The target was a bacterial SH3 domain-containing protein.

Target sequence: MKLVSGALARTTSGLNLRSEPRVTDGNIVAVLVKDALAWAVADPAGLWVKVRANGWTVDGKTLYFEADTRSGVKATVRQPAALVYEGEPDPGGWRRASLVGYVSTGYLTVVDGPA

Starting minibinder sequence: MAAKKSSKKYSVAELLKILKEIRKFFKGNKFYGAQARRIESRLKKKKVSPLLWNVYVSNIEFMLSQIKKSQ

Backbone model:
Amino acid sequence: MKLVSGALARTTSGLNLRSEPRVTDGNIVAVLVKDALAWAVADPAGLWVKVRANGWTVDGKTLYFEADTRSGVKATVRQPAALVYEGEPDPGGWRRASLVGYVSTGYLTVVDGPA
Amino acid sequence: MAAKKSSKKYSVAELLKILKEIRKFFKGNKFYGAQARRIESRLKKKKVSPLLWNVYVSNIEFMLSQIKKSQ
């Protein structure tokens, strides 16, 4: 399966999510855990791919896997301003949110994509 | 920390109908249109794990929210 726009990928290690497709000290917006799932939102460019990780948060510091079948962490948020909220908090204070950024393609495997 | 409960159950048929509307709205969009095509293709072919199901439902609901914001 190929890593292209619209594909679903899984991280093979903890993986820095960056605001730019390059390594700098100040551009890590979040750290995805190993086995996190994220959508490619564009085709890869060189060694980088832009991805979107969806999840839930209560405090803007931790993004959790979708729904109650996973209570686990998907990402640790380094720059809270990078979170995009997708509506209002539920009665329990949980709010749907996403992170968008660049990751190295070398630490992704494709879960769902074209052959 | 308290467990987060799923709020809504969908059938595959319901999701496929929603995905057709998403694909129509995002025709030609390499961002959302491509994601909708991937989910649609997978759901037509085989049963998915509970984790992957939740990831798909969440992304479908996200794309619906983007349609709503544009109207």

All structures and binding changes here were predicted by computation, and none was measured.

The first candidate carried A2F, in the binder's N-terminal loop, where A2 only grazed target W94. Predicted binding after the substitution remained comparable. The phenylalanine packed against W94, but an aromatic contact on a presumably flexible tail seemed to add little. The starting design remained the incumbent.

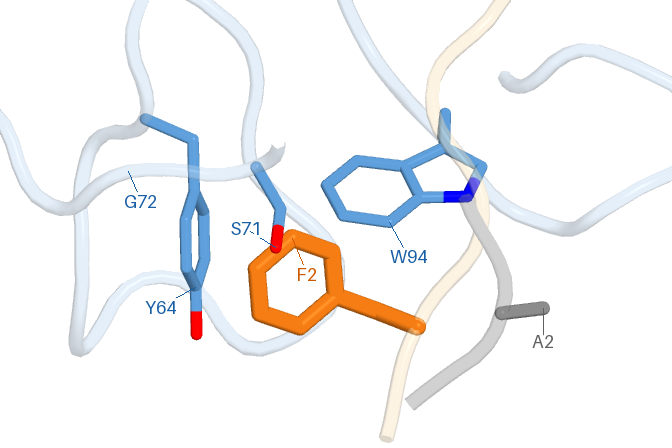
A2F near target Y64, S71, G72 and W94, with the old side chain in gray, the new one in orange and target residues in blue. Each close-up shows one of several predicted models, with close polar atoms joined by dashes; the text counts only contacts that most of the models share.

R38H+F62I changed both interface helices. R38, in helix 2, had packed against target G6, G113 and P114, and F62, in helix 3, against target R52 and E86. The pair greatly improved predicted binding and became the incumbent. H38 kept the G113 and P114 contacts and hydrogen-bonded to the G6 backbone, while I62 settled against target N54 and R96. Binder F31 gained packing on target W39, A40 and R52, although binder Q35 and N59 lost their hydrogen bonds to R52. The more compact side chains may have let the helices seat better, but neither substitution was tested alone.

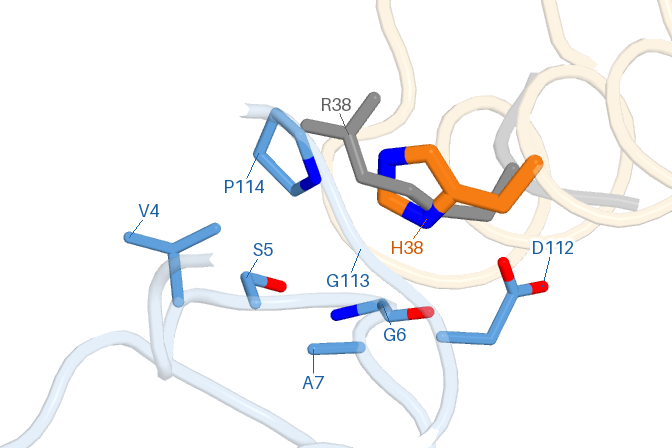
R38H beside target G6, G113 and P114.

L51A+V55P altered helix 3, where L51 lay against target L37 and F65, and V55 against target L8, W39 and E66. With these substitutions, predicted affinity fell steeply. A51 made no stable contact, P55 kept only L8, and the binder shifted on the target. Alanine probably could not reach this hydrophobic patch, and proline, lacking a backbone NH, may also have distorted the helix.

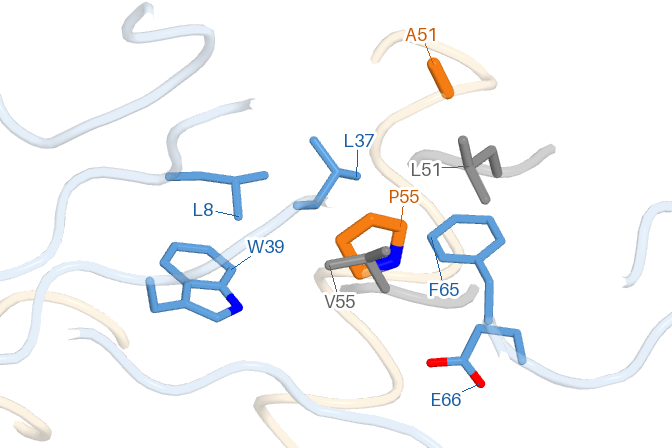
V55P and L51A with target L8, L37, W39, F65 and E66.

The next candidate was A3F+F31D+Y32F+V55L. In the tail, A3 touched target W94. In helix 2, F31 packed against target W39, A40, V41 and R52, and Y32 hydrogen-bonded to R52, while V55 sat on the patch around L8 and W39. Versus the incumbent, this variant was predicted to be much the weaker binder. The pose shifted, and F3 lay against target A67 and D68. D31 kept V41 and formed a salt bridge with R52, F32 packed on R52 without the hydrogen bond, and L55 only skimmed its neighbors. Leucine may have fitted valine's site poorly, though the loss could not be assigned to one substitution.

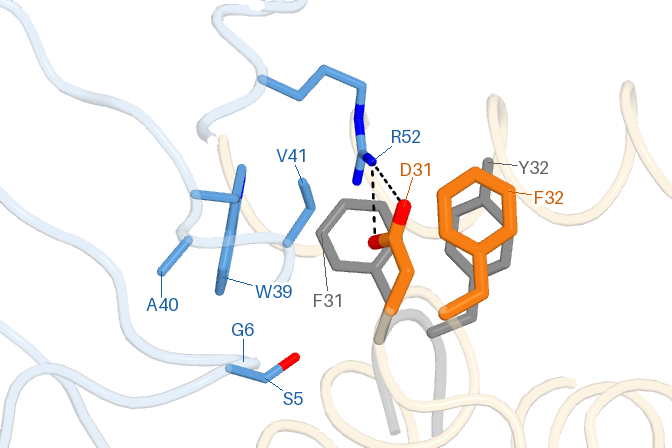
F31D and Y32F near target W39, A40, V41 and R52.

A2Y+R42V paired a change at A2, which brushed target R70 and W94, with one in helix 2, where R42 formed a salt bridge with target D112 and a hydrogen bond to the V111 backbone. Modelled binding deteriorated. Y2 found no lasting partner, and V42 hardly reached D112 and G113. Since an aromatic residue at position 2 had been tolerated earlier, removing the long, positively charged arginine was the likelier cause.

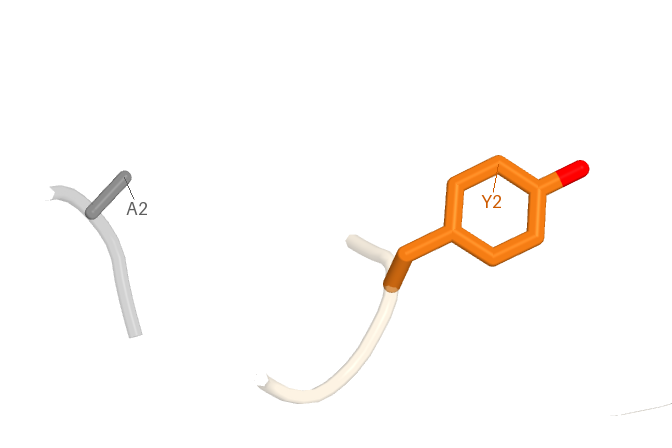
A2Y, with the old binder overlaid on the new pose and no target residue near enough to draw.

S58E+N59H changed a polar stretch of helix 3. S58 packed on target E66 and hydrogen-bonded to target R96 through both side chain and backbone, and N59 packed on target W39 and hydrogen-bonded to target N54. The pair sharply weakened predicted binding. H59 preserved the asparagine's contacts, but E58 merely rested on target N54, forming no salt bridge with R96, and the pose moved. Lost bonding to R96 may have contributed, as may the extra bulk at adjacent positions.

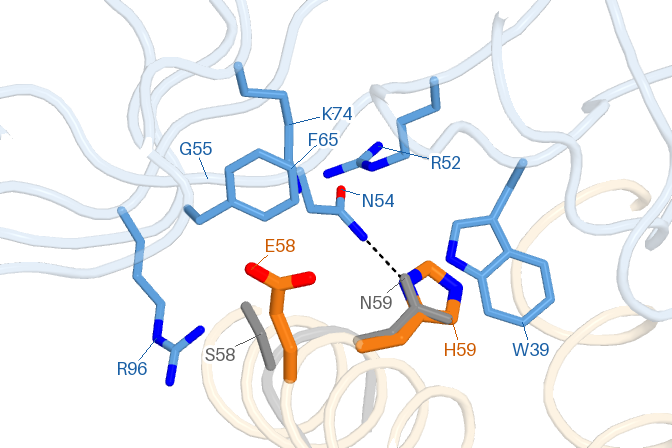
S58E and N59H among target W39, R52, N54, F65 and R96.

In K5R+N54Y, the outgoing tail lysine touched target W56 and D90, and the binder's N54, in helix 3, packed on target E66. Where both substitutions were made, expected affinity dropped a long way. R5 kept only W56, and Y54 made glancing contact with target F65 and E66. The binder shifted, and its F31 came off target W39 and A40. The tyrosine ring may have been too large for the site, although the tail change could not be excluded.

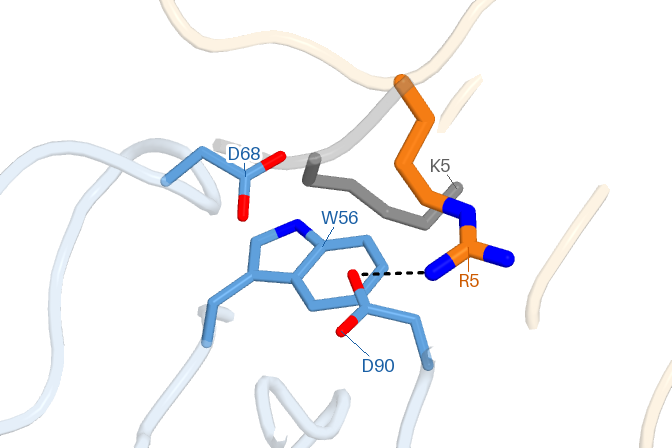
K5R with target W56, D68 and D90.

K4R+Q35I replaced a tail lysine in faint contact with target D68, D90 and W94, and a helix 2 glutamine packed against target G6 and W39. Against the incumbent, the variant was probably a far weaker binder, going by the prediction. R4 just reached D68, and I35 retained both of the glutamine's contacts. Elsewhere, binder R42 lost its bond to the target V111 backbone, and binder L51 left target F65. The contacts at the substituted positions did not explain so large a loss.

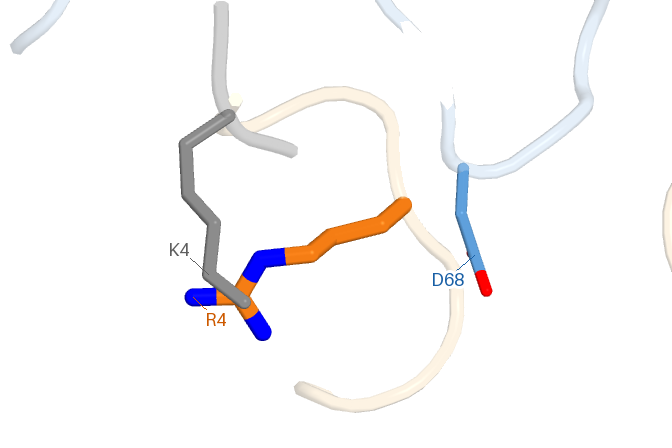
K4R near target D68, with the old binder overlaid on the new pose.

M1L+A2K+L51F+S58V combined tail and helix 3 changes. M1 packed on target V58 and G92, A2 grazed R70 and W94, L51 lay on L37 and F65, and S58 hydrogen-bonded to R96. Computed binding deteriorated severely. L1 moved to target W94, K2 had no consistent contact, F51 kept only L37, and V58 scarcely met R96. Valine has no side-chain group for hydrogen bonding, and phenylalanine may have suited the patch less well than leucine, but their effects were not separated.

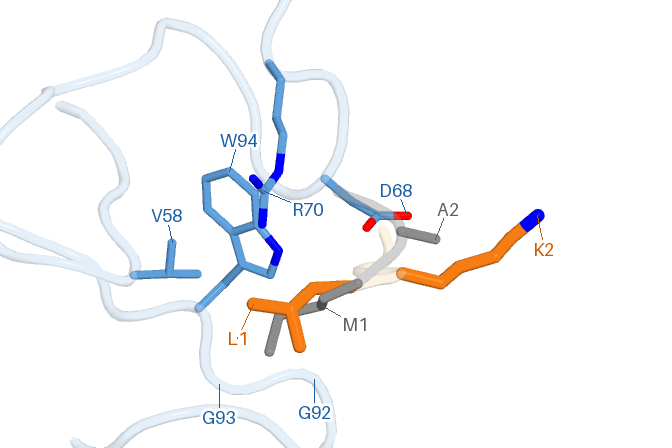
M1L and A2K near target V58, R70, G92 and W94.

The next candidate was A34Y+Y56R. A34, in helix 2, sat at the edge of contact with target S5 and G6, while Y56, in helix 3, packed on target W39 and hydrogen-bonded to D112. These substitutions drastically weakened predicted binding. The binder could not be placed reliably, so no new contacts could be read. Arginine might have been expected to suit D112, but it probably could not replace the aromatic packing on W39, and a tyrosine at position 34 may have crowded the target backbone.

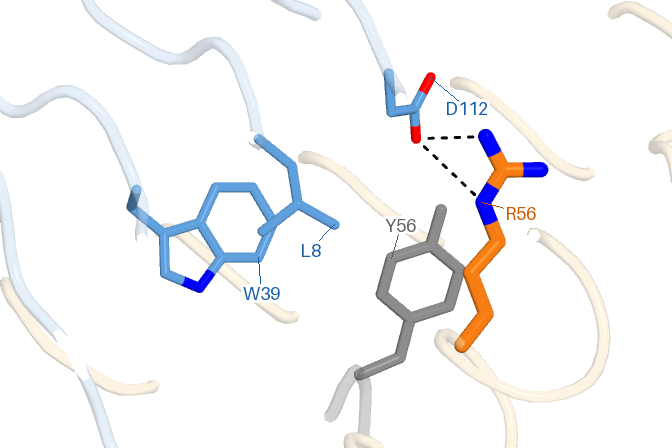
Y56R with target L8, W39 and D112.

I39V+Q66R shortened a helix 2 residue packed on target W39 and placed a positive charge in helix 3, where Q66 lightly touched target E86. With this pair, modelled affinity slipped. V39 still contacted W39, and R66 formed a salt bridge with E86 but also came close to the positively charged target R52. Binder S58 lost its backbone bond to target R96. Repulsion from R52, or thinner packing on the tryptophan, may have outweighed the new salt bridge.

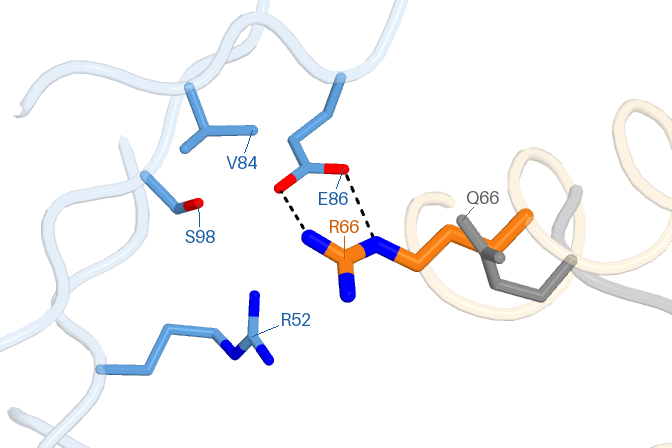
Q66R near target R52, V84 and E86.

K30S+R42K changed helix 2, where the K30 backbone hydrogen-bonded to target S5, and R42 engaged target D112 and the V111 backbone. Relative to the incumbent, this was predicted to be a much weaker binder. No dependable pose emerged. Lysine retains the charge but lacks arginine's broad, hydrogen-bonding guanidinium group. Together with the earlier valine variant, this suggested a preference for arginine at position 42, although neither replacement was made alone.

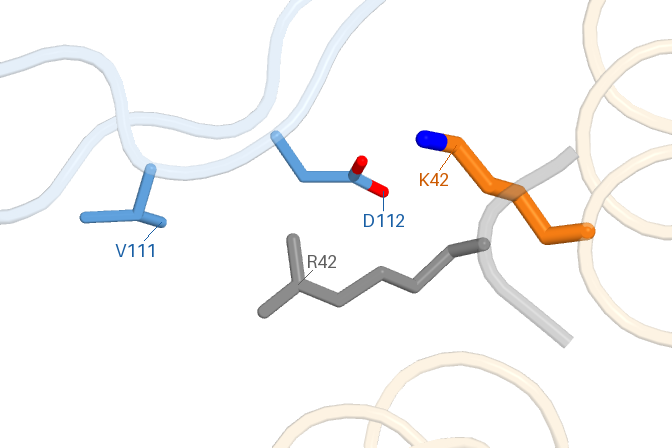
R42K beside target V111 and D112.

F31E stood alone, replacing the helix 2 phenylalanine that packed on target W39, A40, V41 and R52. Predicted binding improved, and the candidate became the incumbent. E31 kept V41 and formed a salt bridge with R52. Binder Q35 and N59 regained their hydrogen bonds to R52, while binder Y32 lost its own. An acidic side chain apparently served this basic part of the target better than a ring did. Aspartate had made the same salt bridge in a poorly performing candidate, where its shorter reach or the accompanying substitutions may have masked any benefit.

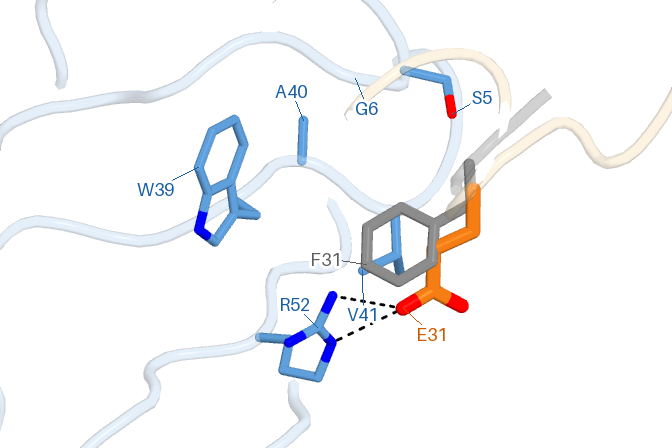
F31E with target W39, A40, V41 and R52.

S58Q was also tried alone, at the helix 3 serine that packed on target E66 and hydrogen-bonded to target R96. It greatly weakened computed binding. Q58 only packed against target N54, and the binder's own N54 lost contact with target E66. In this setting, the longer side chain seemed to give up the serine's hydrogen bonds without finding a replacement.

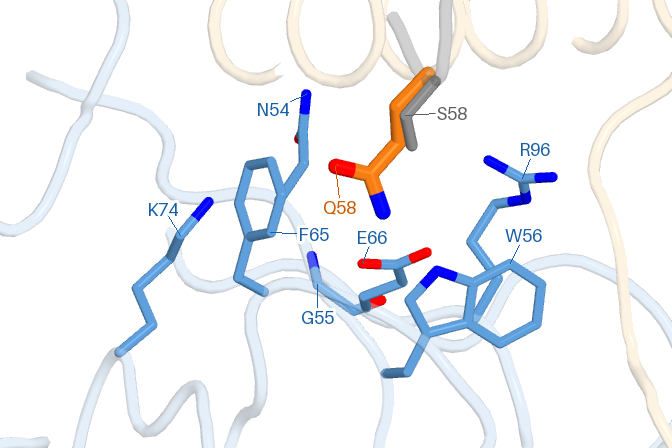
S58Q among target N54, F65, E66 and R96.

I39V+L51I+V55L+E61P changed I39, which lay on target W39, along with L51 and V55 on the neighboring hydrophobic patch and E61, the helix 3 salt-bridge partner of target R96. With these substitutions, expected affinity plunged. The modelled placement was too uncertain to yield contacts. Proline removed the charge and probably disrupted helix 3, though the reshaped hydrophobic side chains may have shared the cost.

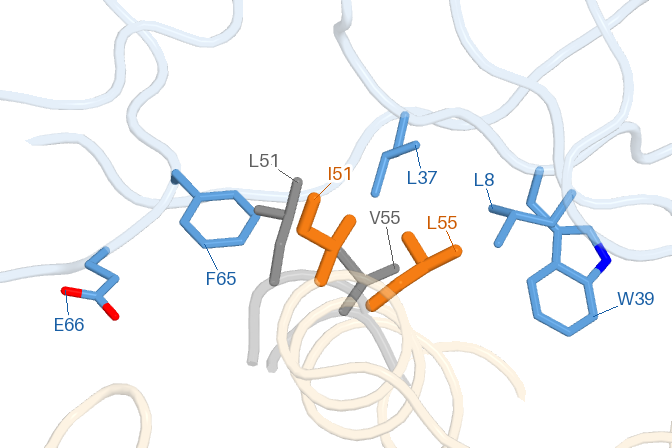
V55L and L51I with target L8, L37, W39 and F65.

The next candidate was K30E+I39M+S58Q+Q66E. In the incumbent, the K30 backbone bonded to target S5, I39 packed on target W39, S58 bonded to target R96, and Q66 hydrogen-bonded to target E86. Versus that design, the variant was predicted to be the stronger binder, and it became the incumbent. The pose shifted, and Q58 now hydrogen-bonded to the target F65 backbone as well as packing on target N54. M39 stayed on W39, E30 only brushed S5 and V41, and binder E31 switched its salt bridge from target R52 to K50. Binder E66 packed against E86 despite their like charges. Because S58Q alone had been harmful, the other substitutions probably enabled a pose in which glutamine found a partner, but none could be credited individually.

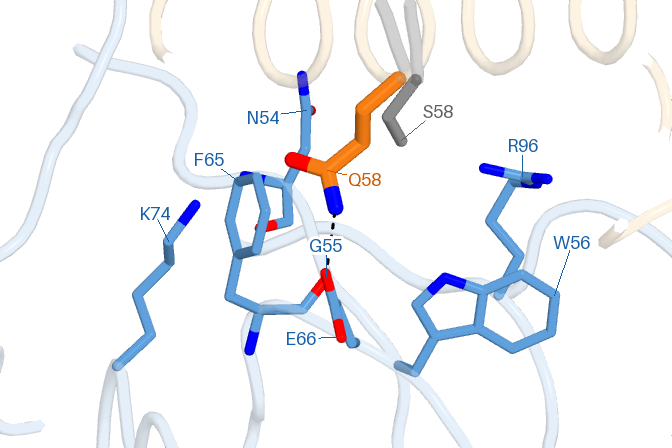
S58Q near target N54, F65, E66 and R96.

A34I+H38R+Q58N+K69L touched both helices. A34 packed on target S5, and H38 hydrogen-bonded to target D112 and the G6 backbone while packing on G113 and P114. Q58 bonded to the target F65 backbone, and K69, in helix 3, made a salt bridge with target E86 and a hydrogen bond to the Y85 backbone. Predicted binding deteriorated markedly. I34 remained on S5, and R38 kept the G6 bond but lost the D112 hydrogen bond and P114 packing. N58 bonded to target R96 instead of F65, and L69 made no sustained contact. The lost polar contacts at positions 38 and 69 were plausible causes, and the incumbent stayed.

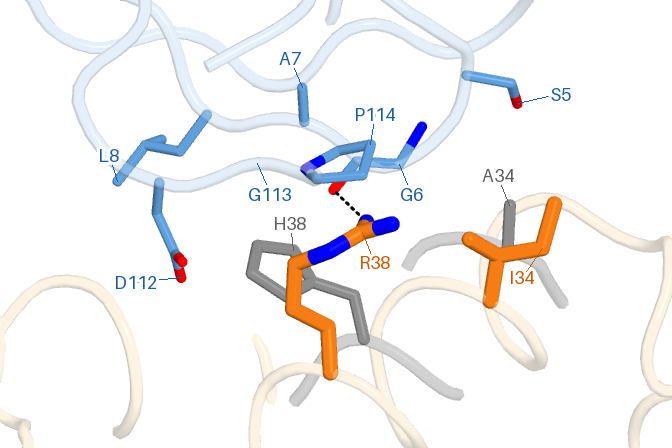
H38R and A34I with target S5, G6, D112, G113 and P114.

The best design overall therefore carried K30E+F31E+R38H+I39M+S58Q+F62I+Q66E. It was predicted to bind far better than the starting design, and its interface was modelled with confidence.

Final sequence: MAAKKSSKKYSVAELLKILKEIRKFFKGNEEYGAQARHMESRLKKKKVSPLLWNVYVQNIEIMLSEIKKSQ

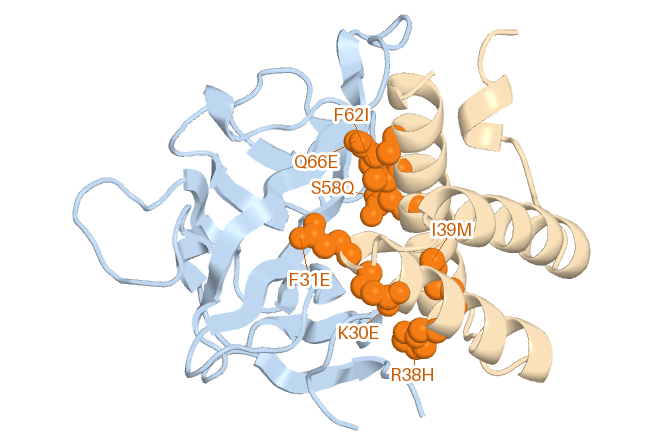
The final complex, with the target in pale blue, the binder in pale orange and side chains that differ from the start as orange spheres.

The predictions favored a binder whose helices 2 and 3 covered target W39 with close-fitting side chains: Q35, M39, V55, Y56 and N59. Valine at 55 also reached target L8 and F65, and tyrosine at 56 combined aromatic packing with a hydrogen bond to target D112. That aspartate was further held by a compact histidine at binder position 38 and an arginine at 42.

Around this core, the predictions favored complementary polar residues: glutamate at 31 near target K50 and R52, which was the only gain isolated to a single substitution, hydrogen-bonding amides at 35 and 59 facing R52, glutamate at 61 facing R96, and lysine at 69 facing E86. Isoleucine at 62 supplied packing against target N54, E86 and R96. Position 58 appeared to need a hydrogen-bonding side chain matched to the pose, with serine favored earlier and glutamine only alongside its companion substitutions.

The predictions disfavored candidates with proline in helix 3, bulky residues at 34 or 54, a positive charge at 66 near target R52, or replacements for L51, V55, Y56 or R42, although all of these were tested only in combination. Changes to the N-terminal tail showed no predicted benefit.